The target is a bacterial integron gene cassette protein: MDQTATIITAVSTPEYKKIVIETLQGLRYTADLACFESVYCFPKNFAEWQKVSIDSDSLALIWSSRFEVHGDQVIALSMKKEALSFQNQSASCS

The starting binder is a nanobody: QVQLQESGGGLVQAGGSLRLSCAASGRTSSIRAVAWFRQTPGKEREFVAAITAPEGIILYADSVKGRLTISRGNAKNTVSLQMNVLKPDDTAVYYCAAIELGNKDGFQYWGQGTQVTVSS

Predicted structure:
């Protein structure tokens, strides 16, 4: 019984069916979620793909009430893992 | 908006202890997690420890397990980092950071940092 939870702090959608998440420990995972394409409620295009949100517990990616992907699933499907860089954060400037 | 202020840094001999505090103000009910990061000059900030709200899930970097303890502070809207058995390698500026509920854009709130210096 695994009690470890993946806390998602950021999500981005570099292209249709692909996702990048960041986690509380400052790790970044890139995953291809095309394996879920056969799910009836899978987002039908890139515009709908970009509408992803993070649930209030920060444990899952949500596209709709009928299509959600847990952070643990994203990690399990990830193609790339890397540490985040937070260099030079001295002021909030664009 | 959330504001974060670190305190408790200073100079300590190796083997000593320090207690850092991160005080949050503003829209604190929206905070999902508070994390500590540290940075040495010329290096990237590295994760140290985090605690989630409300359930209190705690995470530590492997390099600090057993020596550092993150907890909710006694004062309202504070998070503490108890640092024991300090080593010269723990010398860094320590930053607290926070994420809000439903945030998808990474850590957006950072404190100004507090210096911890561990002499041999």
């Amino acid at each position: 019984m695994d009690q470890t939870a993946t806390i998602i702090t950021a999500v981005s959608t570099p292209e249709y069916k692909k996702i990048v998440i960041e986690t509380l420990q400052g790790l970044r995972y890139t995953a291809d979620l095309a394996c879920f394409e056969s799910v009836y409620c899978f987002p039908k295009n890139f515009a709908e793909w970009q509408k992803v949100s993070i649930d209030s517990d920060s444990l899952a990616l949500i596209w709709s009430s009928r299509f959600e992907v847990h952070g643990d699933q994203v990690i399990a499907l990830s193609m790339k893992k890397e540490a985040l860089s937070f260099q030079n954060q001295s002021a909030s400037c664009s | 908006q959330v504001q974060l202020q670190e305190s408790g840094g200073g100079l300590v001999q190796a083997g000593g202890s320090l207690r850092l505090s991160c005080a949050a103000s503003g829209r604190t009910s929206s905070i999902r997690a508070v994390a500590w990061f540290r940075q040495t000059p010329g290096k990237e900030r590295e994760f140290v420890a985090a605690i989630t709200a409300p359930e209190g899930i705690i995470l530590y970097a492997d390099s600090v397990k057993g020596r550092l303890t993150i907890s909710r502070g006694n004062a309202k809207n504070t998070v503490s980092l108890q640092m024991n058995v300090l080593k010269p390698d723990d010398t860094a500026v320590y930053y607290c950071a926070a994420i809000e509920l439903g945030n998808k854009d990474g850590f957006q709130y950072w404190g100004q940092g507090t210096q911890v210096t561990v002499s041999s």

The site includes the target's Ile7 to Val11, Leu24 and Gln25, Gln50 to Val52, and the loop from Ile54 to Leu59. Numbering runs sequentially along each chain, not by an antibody scheme, and residues are the binder's unless marked as the target's. All structures here are models, and every effect on binding is predicted from them, not measured.

At the start, CDR3 hydrogen-bonds backbone to backbone with the target's Thr9 and Val11, while Ala33, Phe47, Ala50, Leu59 and Phe107 gather around the target's Leu24. This design is the first running best.

What does Arg32Ile + Ala50Leu + Leu59Tyr + Gly102Pro do? It is predicted to weaken binding, and no reliable pose emerges. Isoleucine cannot make Arg32's hydrogen bond to the backbone of the target's Asp57, and larger residues at 50 and 59 may crowd the target's Leu24.

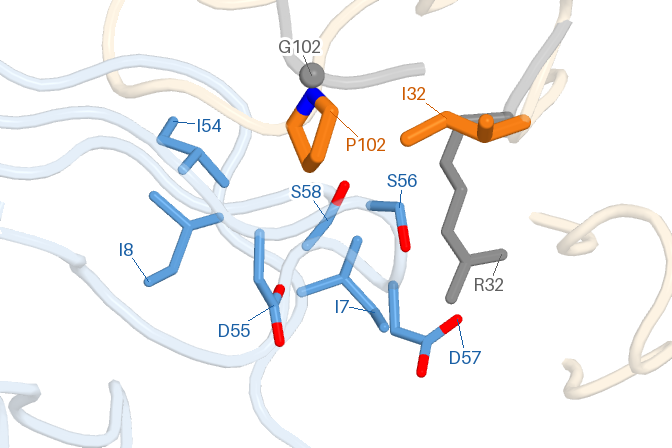
Arg32Ile and Gly102Pro overlaid on the earlier pose near target Ile7, Ile8 and Ile54 to Ser58, with old side chains gray, new ones orange and target residues blue. Here and below, any dashes link polar atoms that lie close in one sampled model; the discussion ignores those that don't recur across predictions.

How does Thr52Ser + Leu59Pro + Ile99Val + Gly106Lys fare? Predicted binding is weaker, with no dependable placement. The side chains that met the target's Ile7, Leu24 and Thr9 shrink, and lysine adds bulk where Gly106 paired with the target's backbone. Any of these could be responsible.

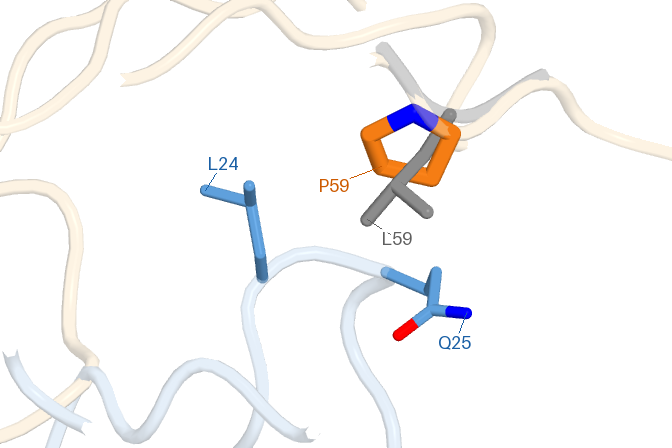
Leu59Pro overlaid on the earlier pose beside target Leu24 and Gln25.

What about Ile57Met + Leu59Asp + Ile99Glu + Asp105Gly? The set is predicted to be harmful, and the pose is uncertain. Carboxylates replace hydrophobic side chains that lay against the target's Leu24 and Thr9, and burying charge there is probably costly.

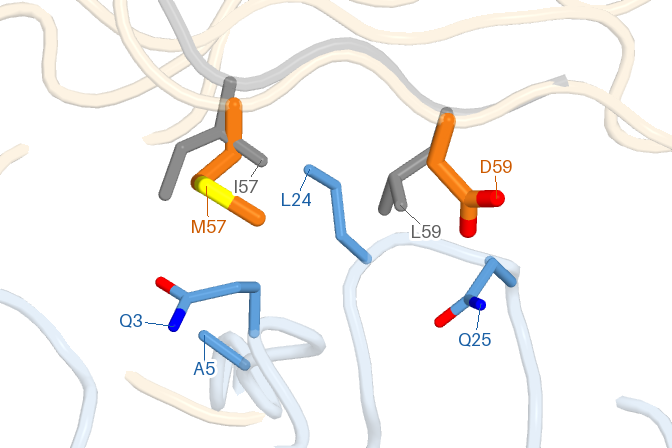
Leu59Asp and Ile57Met overlaid on the earlier pose near target Ala5, Leu24 and Gln25.

What happens with Gly106Arg alone? It is predicted to weaken binding. Gly106 hydrogen-bonds to the backbone of the target's Thr9, and with arginine the complex cannot be placed reliably. So close an approach may leave little room for a long side chain.

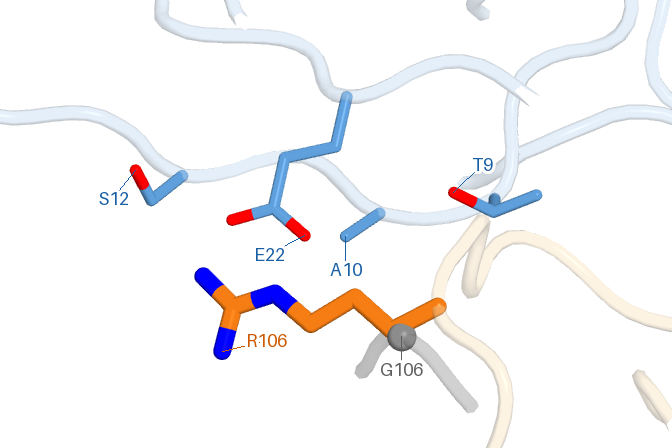
Gly106Arg overlaid on the earlier pose near target Thr9, Ala10 and Glu22.

And with Gly106Tyr? Predicted binding is weaker, again without a trustworthy pose. A neutral ring fares like arginine, suggesting that the difficulty is bulk or lost glycine flexibility rather than charge.

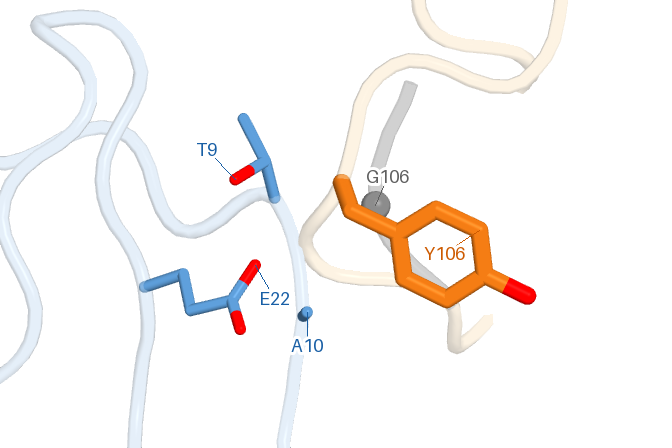
Gly106Tyr overlaid on the earlier pose near target Thr9, Ala10 and Glu22.

What is the effect of Ala33Leu? It is predicted to strengthen binding greatly, and becomes the running best. Alanine touched the target's Leu24, whereas leucine meets the target's Ile7, a fitting hydrophobic partner. The pose shifts, and Leu59 loses the target's Gln25. Arg32 leaves the target's Asp57 to hydrogen-bond with the backbone of target Ile8 and Thr9 and lie against target Ile54. The gain may owe as much to this reseating as to leucine itself.

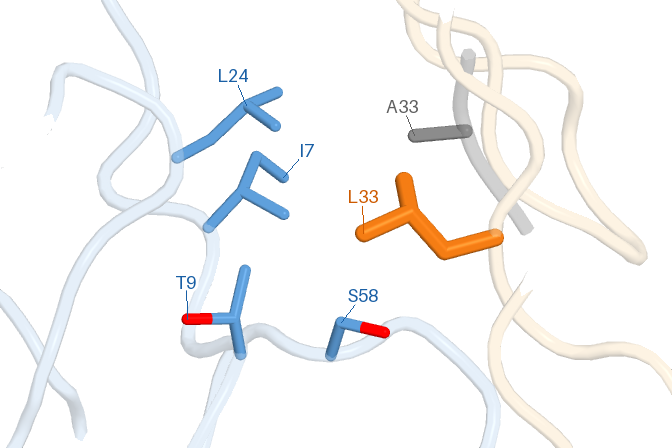
Ala33Leu with target Ile7, Thr9, Leu24 and Ser58.

How does Ala50Met compare? Predicted binding is much weaker, and no clear pose remains. Alanine already touches the target's Leu24, so methionine, like the earlier leucine, probably overfills the space.

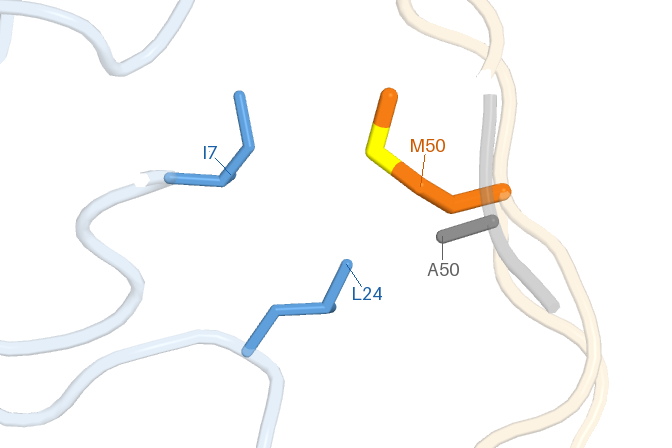
Ala50Met with target Ile7 and Leu24.

What follows from Ala35Met + Thr52Tyr + Leu59Thr? The combination is predicted to be very harmful, leaving the placement unresolved. Ala35 grazed the target's Leu24 and Thr52 rested on the target's Ile7, so enlarging them may crowd this patch. Leu59Thr also alters a contact there.

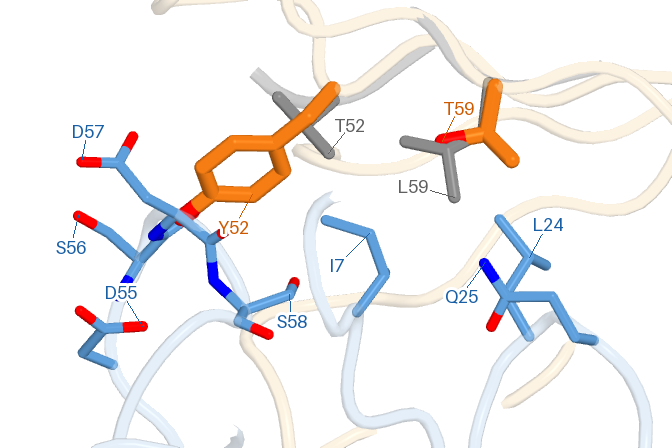
Leu59Thr and Thr52Tyr overlaid on the earlier pose near target Ile7, Leu24 and Asp57.

What does Leu33Tyr + Pro54Tyr + Glu55Tyr + Phe107Val bring? It is predicted to weaken binding sharply. Tyr33 reaches the target's Ile7, Leu24 and Ser58, and the backbones of Tyr54 and Tyr55 hydrogen-bond to the target's Asp57. But valine loses Phe107's contacts with the target's Thr9 and Leu24, the pose moves, and Arg32 loses its bonds to target Ile8 and Thr9. These losses apparently outweigh the gains.

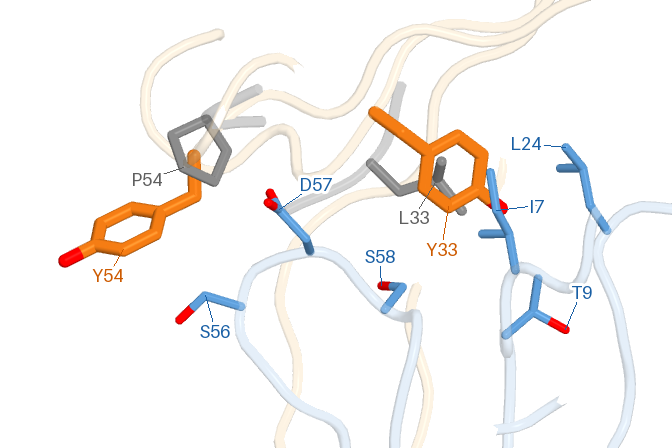
Leu33Tyr and Pro54Tyr with target Ile7, Leu24 and Ser56 to Ser58.

How about Arg32Phe + Pro54Met + Leu101Phe + Phe107Val? Predicted binding is far weaker, with no credible pose. Phenylalanine cannot donate Arg32's hydrogen bonds, and valine again removes the ring that covered the target's Thr9 and Leu24. Both are plausible causes, though neither is isolated.

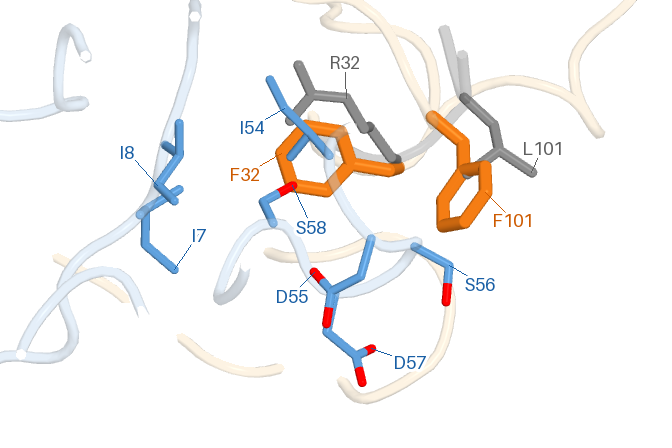
Arg32Phe and Leu101Phe overlaid on the earlier pose near target Ile7, Ile8 and Ile54 to Ser58.

Where does Pro54Gly + Glu55Arg + Leu101Ile lead? It is predicted to be helpful, and becomes the running best. Glu55 sat near the like-charged Asp57 of the target, whereas arginine forms a salt bridge with it. Gly54, which has the backbone NH that proline lacks, hydrogen-bonds to the target's Ser56 and Asp57. Thr52 and Ile57 also engage that aspartate, while Ile101 loses leucine's contact with the target's Ser56. Charge matching and backbone bonding probably share the credit.

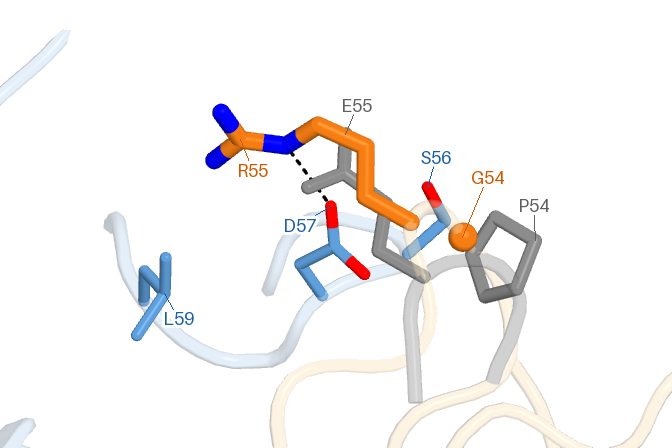
Glu55Arg and Pro54Gly with target Ser56, Asp57 and Leu59.

What comes of Arg32Ser + Gly54Asp + Arg55Tyr + Leu59Trp? It is predicted to be very harmful, and the models settle on no convincing pose. Serine is likely too short for Arg32's bonds, and the target's Asp57 loses its salt bridge while gaining an acidic neighbor. Tryptophan may also crowd the target's Leu24.

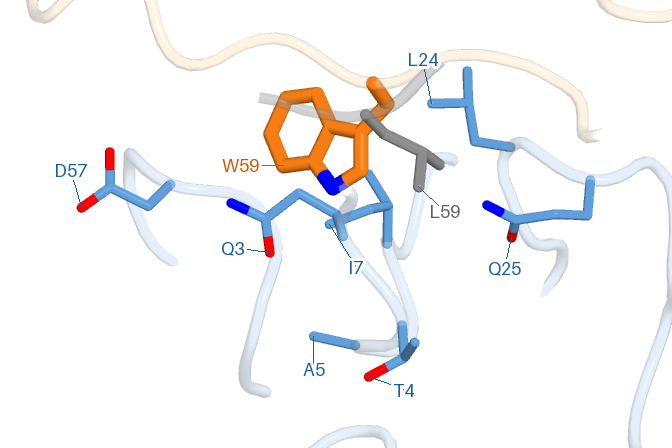
Leu59Trp with target Ile7, Leu24 and Gln25.

How does Gly54Tyr + Arg55Trp + Gly56Ala + Ile57Val turn out? Predicted binding is weaker. Backbone bonds to the target's Asp57 survive, but the salt bridge and the bond to the target's Ser56 go. Valine also gives up Ile57's packing against target Asp57 and Leu59. Aromatic bulk seems a poor replacement for these interactions.

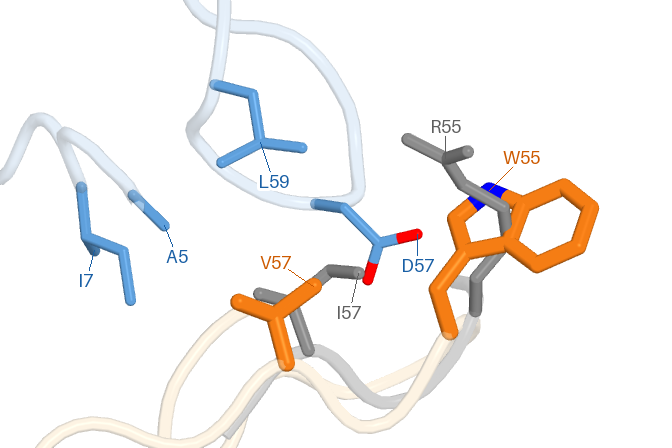
Arg55Trp and Ile57Val with target Ala5, Ile7, Asp57 and Leu59.

What does Ser29Asp do? It is predicted to be harmless, leaving binding about the same, and is not carried forward. Neither serine nor aspartate makes lasting contact with the target, which fits the lack of effect.

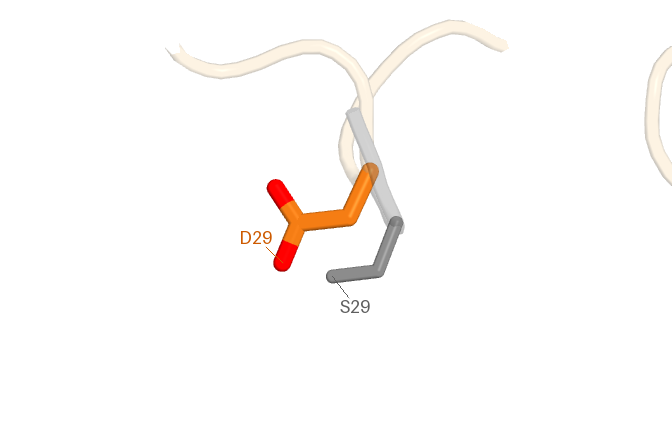
Ser29Asp, with no target residue near enough to draw.

What about Arg32Lys + Gly54Phe + Arg55Ile + Gly56Gln? The set is predicted to weaken binding greatly. Lysine keeps the charge and a bond to the target's Ser58, but binds the backbone of target Asp55 instead of Ile8 and Thr9. Arginine's broad guanidinium group may be what spans those residues. Positions 52, 54 and 55 also lose their hydrogen bonds to the target's Asp57, the salt bridge disappears, and Leu33 leaves the target's Ile7.

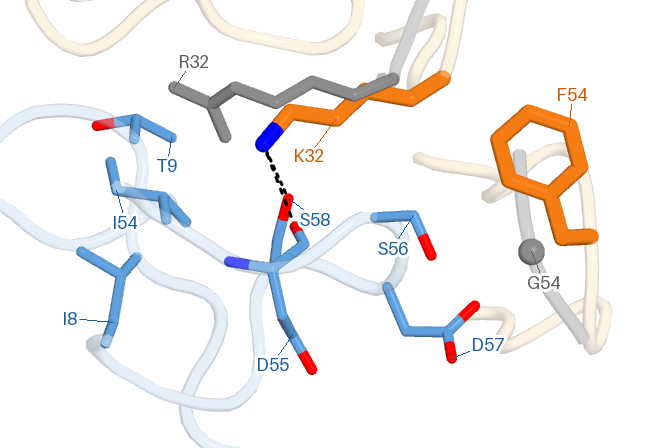
Arg32Lys and Gly54Phe with target Ile8, Thr9 and Ile54 to Ser58.

How does Gly54His + Arg55His + Ile57Arg + Leu59Tyr perform? It is predicted to be harmful. Arg57 takes over the salt bridge to the target's Asp57, and His55 hydrogen-bonds to that residue, but position 54 loses its backbone bonds. Tyr59 reaches the target's Ile7 while Leu33 loses it. A salt bridge alone appears insufficient.

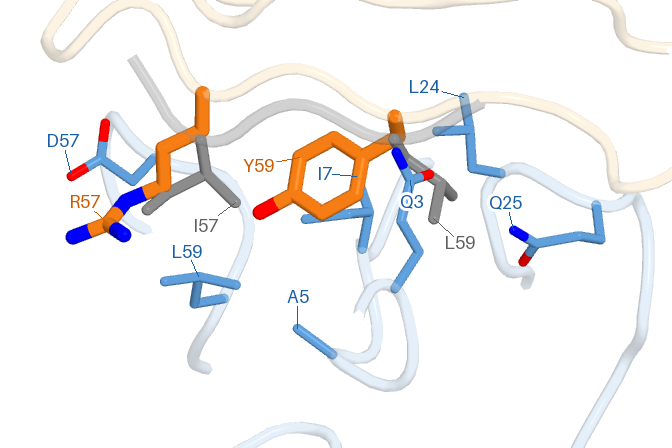
Leu59Tyr and Ile57Arg with target Ile7, Leu24, Asp57 and Leu59.

What happens with Gly54Leu + Gly106Asn + Phe107Gly? Predicted binding is much weaker. Asn106 keeps the backbone bond to the target's Thr9, but Leu54 only brushes the target's loop, and glycine abandons Phe107's contacts with target Thr9 and Leu24. The pose shifts and Arg32 slips from target Ile8 and Thr9. As in an earlier design, this slip accompanies loss of the ring, hinting that Phe107 helps seat the binder.

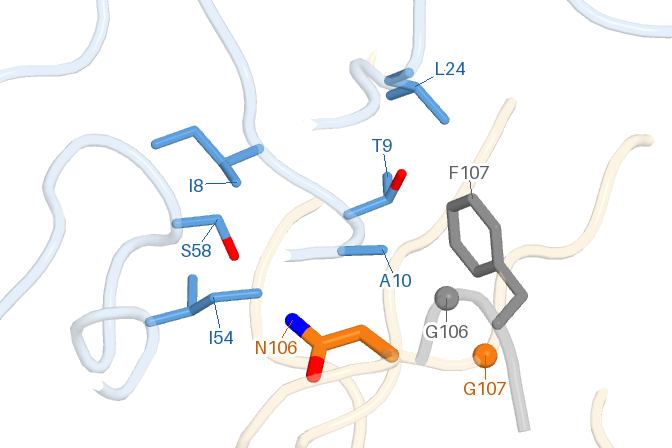
Gly106Asn and Phe107Gly with target Ile8 to Ala10 and Leu24.

What is the effect of Leu59Ala + Glu100Asp + Gly102Glu + Asp105Arg? It is predicted to strengthen binding, and becomes the running best. Alanine trades leucine's packing on the target's Leu24 and Gln25 for a glancing touch of target Ile7 and Leu24. Positions 100 and 102 stay clear of the target, 105 still only skims target Thr9 and Ala10, and Ile101 now meets target Ser56. These contacts do not readily explain the gain.

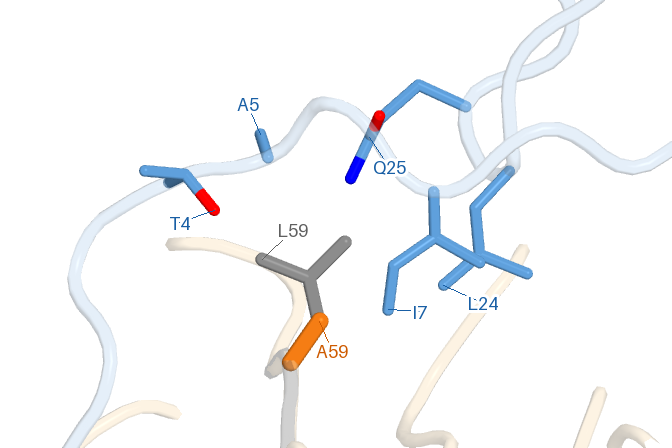
Leu59Ala with target Ile7, Leu24 and Gln25.

The best design overall carries Ala33Leu + Pro54Gly + Glu55Arg + Leu59Ala + Glu100Asp + Leu101Ile + Gly102Glu + Asp105Arg. Its interface is confidently modelled, and its predicted binding is far stronger than at the start.

Its sequence is: QVQLQESGGGLVQAGGSLRLSCAASGRTSSIRLVAWFRQTPGKEREFVAAITAGRGIIAYADSVKGRLTISRGNAKNTVSLQMNVLKPDDTAVYYCAAIDIENKRGFQYWGQGTQVTVSS

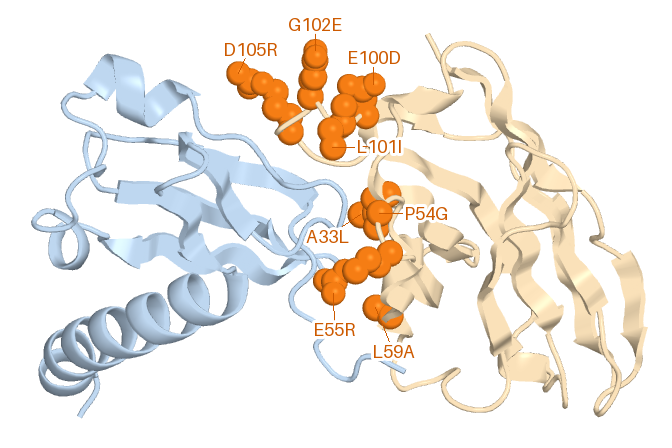
The final complex, with the target pale blue, the binder pale orange and side chains changed from the start shown as orange spheres.

Against this target, the predictions favor hydrogen bonds to the exposed backbone from Ile8 to Val11, supplied by the binder's Arg32, Lys104 and Gly106. They favor fitted hydrophobic contacts: Leu33 on the target's Ile7, Ile99 and Phe107 on its Thr9, and Phe47, Phe107 and a small Ala50 around its Leu24. The target's Ser56 and Asp57 are best met by the backbone of Gly54, a positive side chain at 55 and the hydroxyl of Thr52. Position 59 need not be large. The predictions argue against bulk at 50 or 106 and, less directly because the substitutions came in groups, against replacing Arg32, shrinking Phe107 or placing acids near the target's Asp57.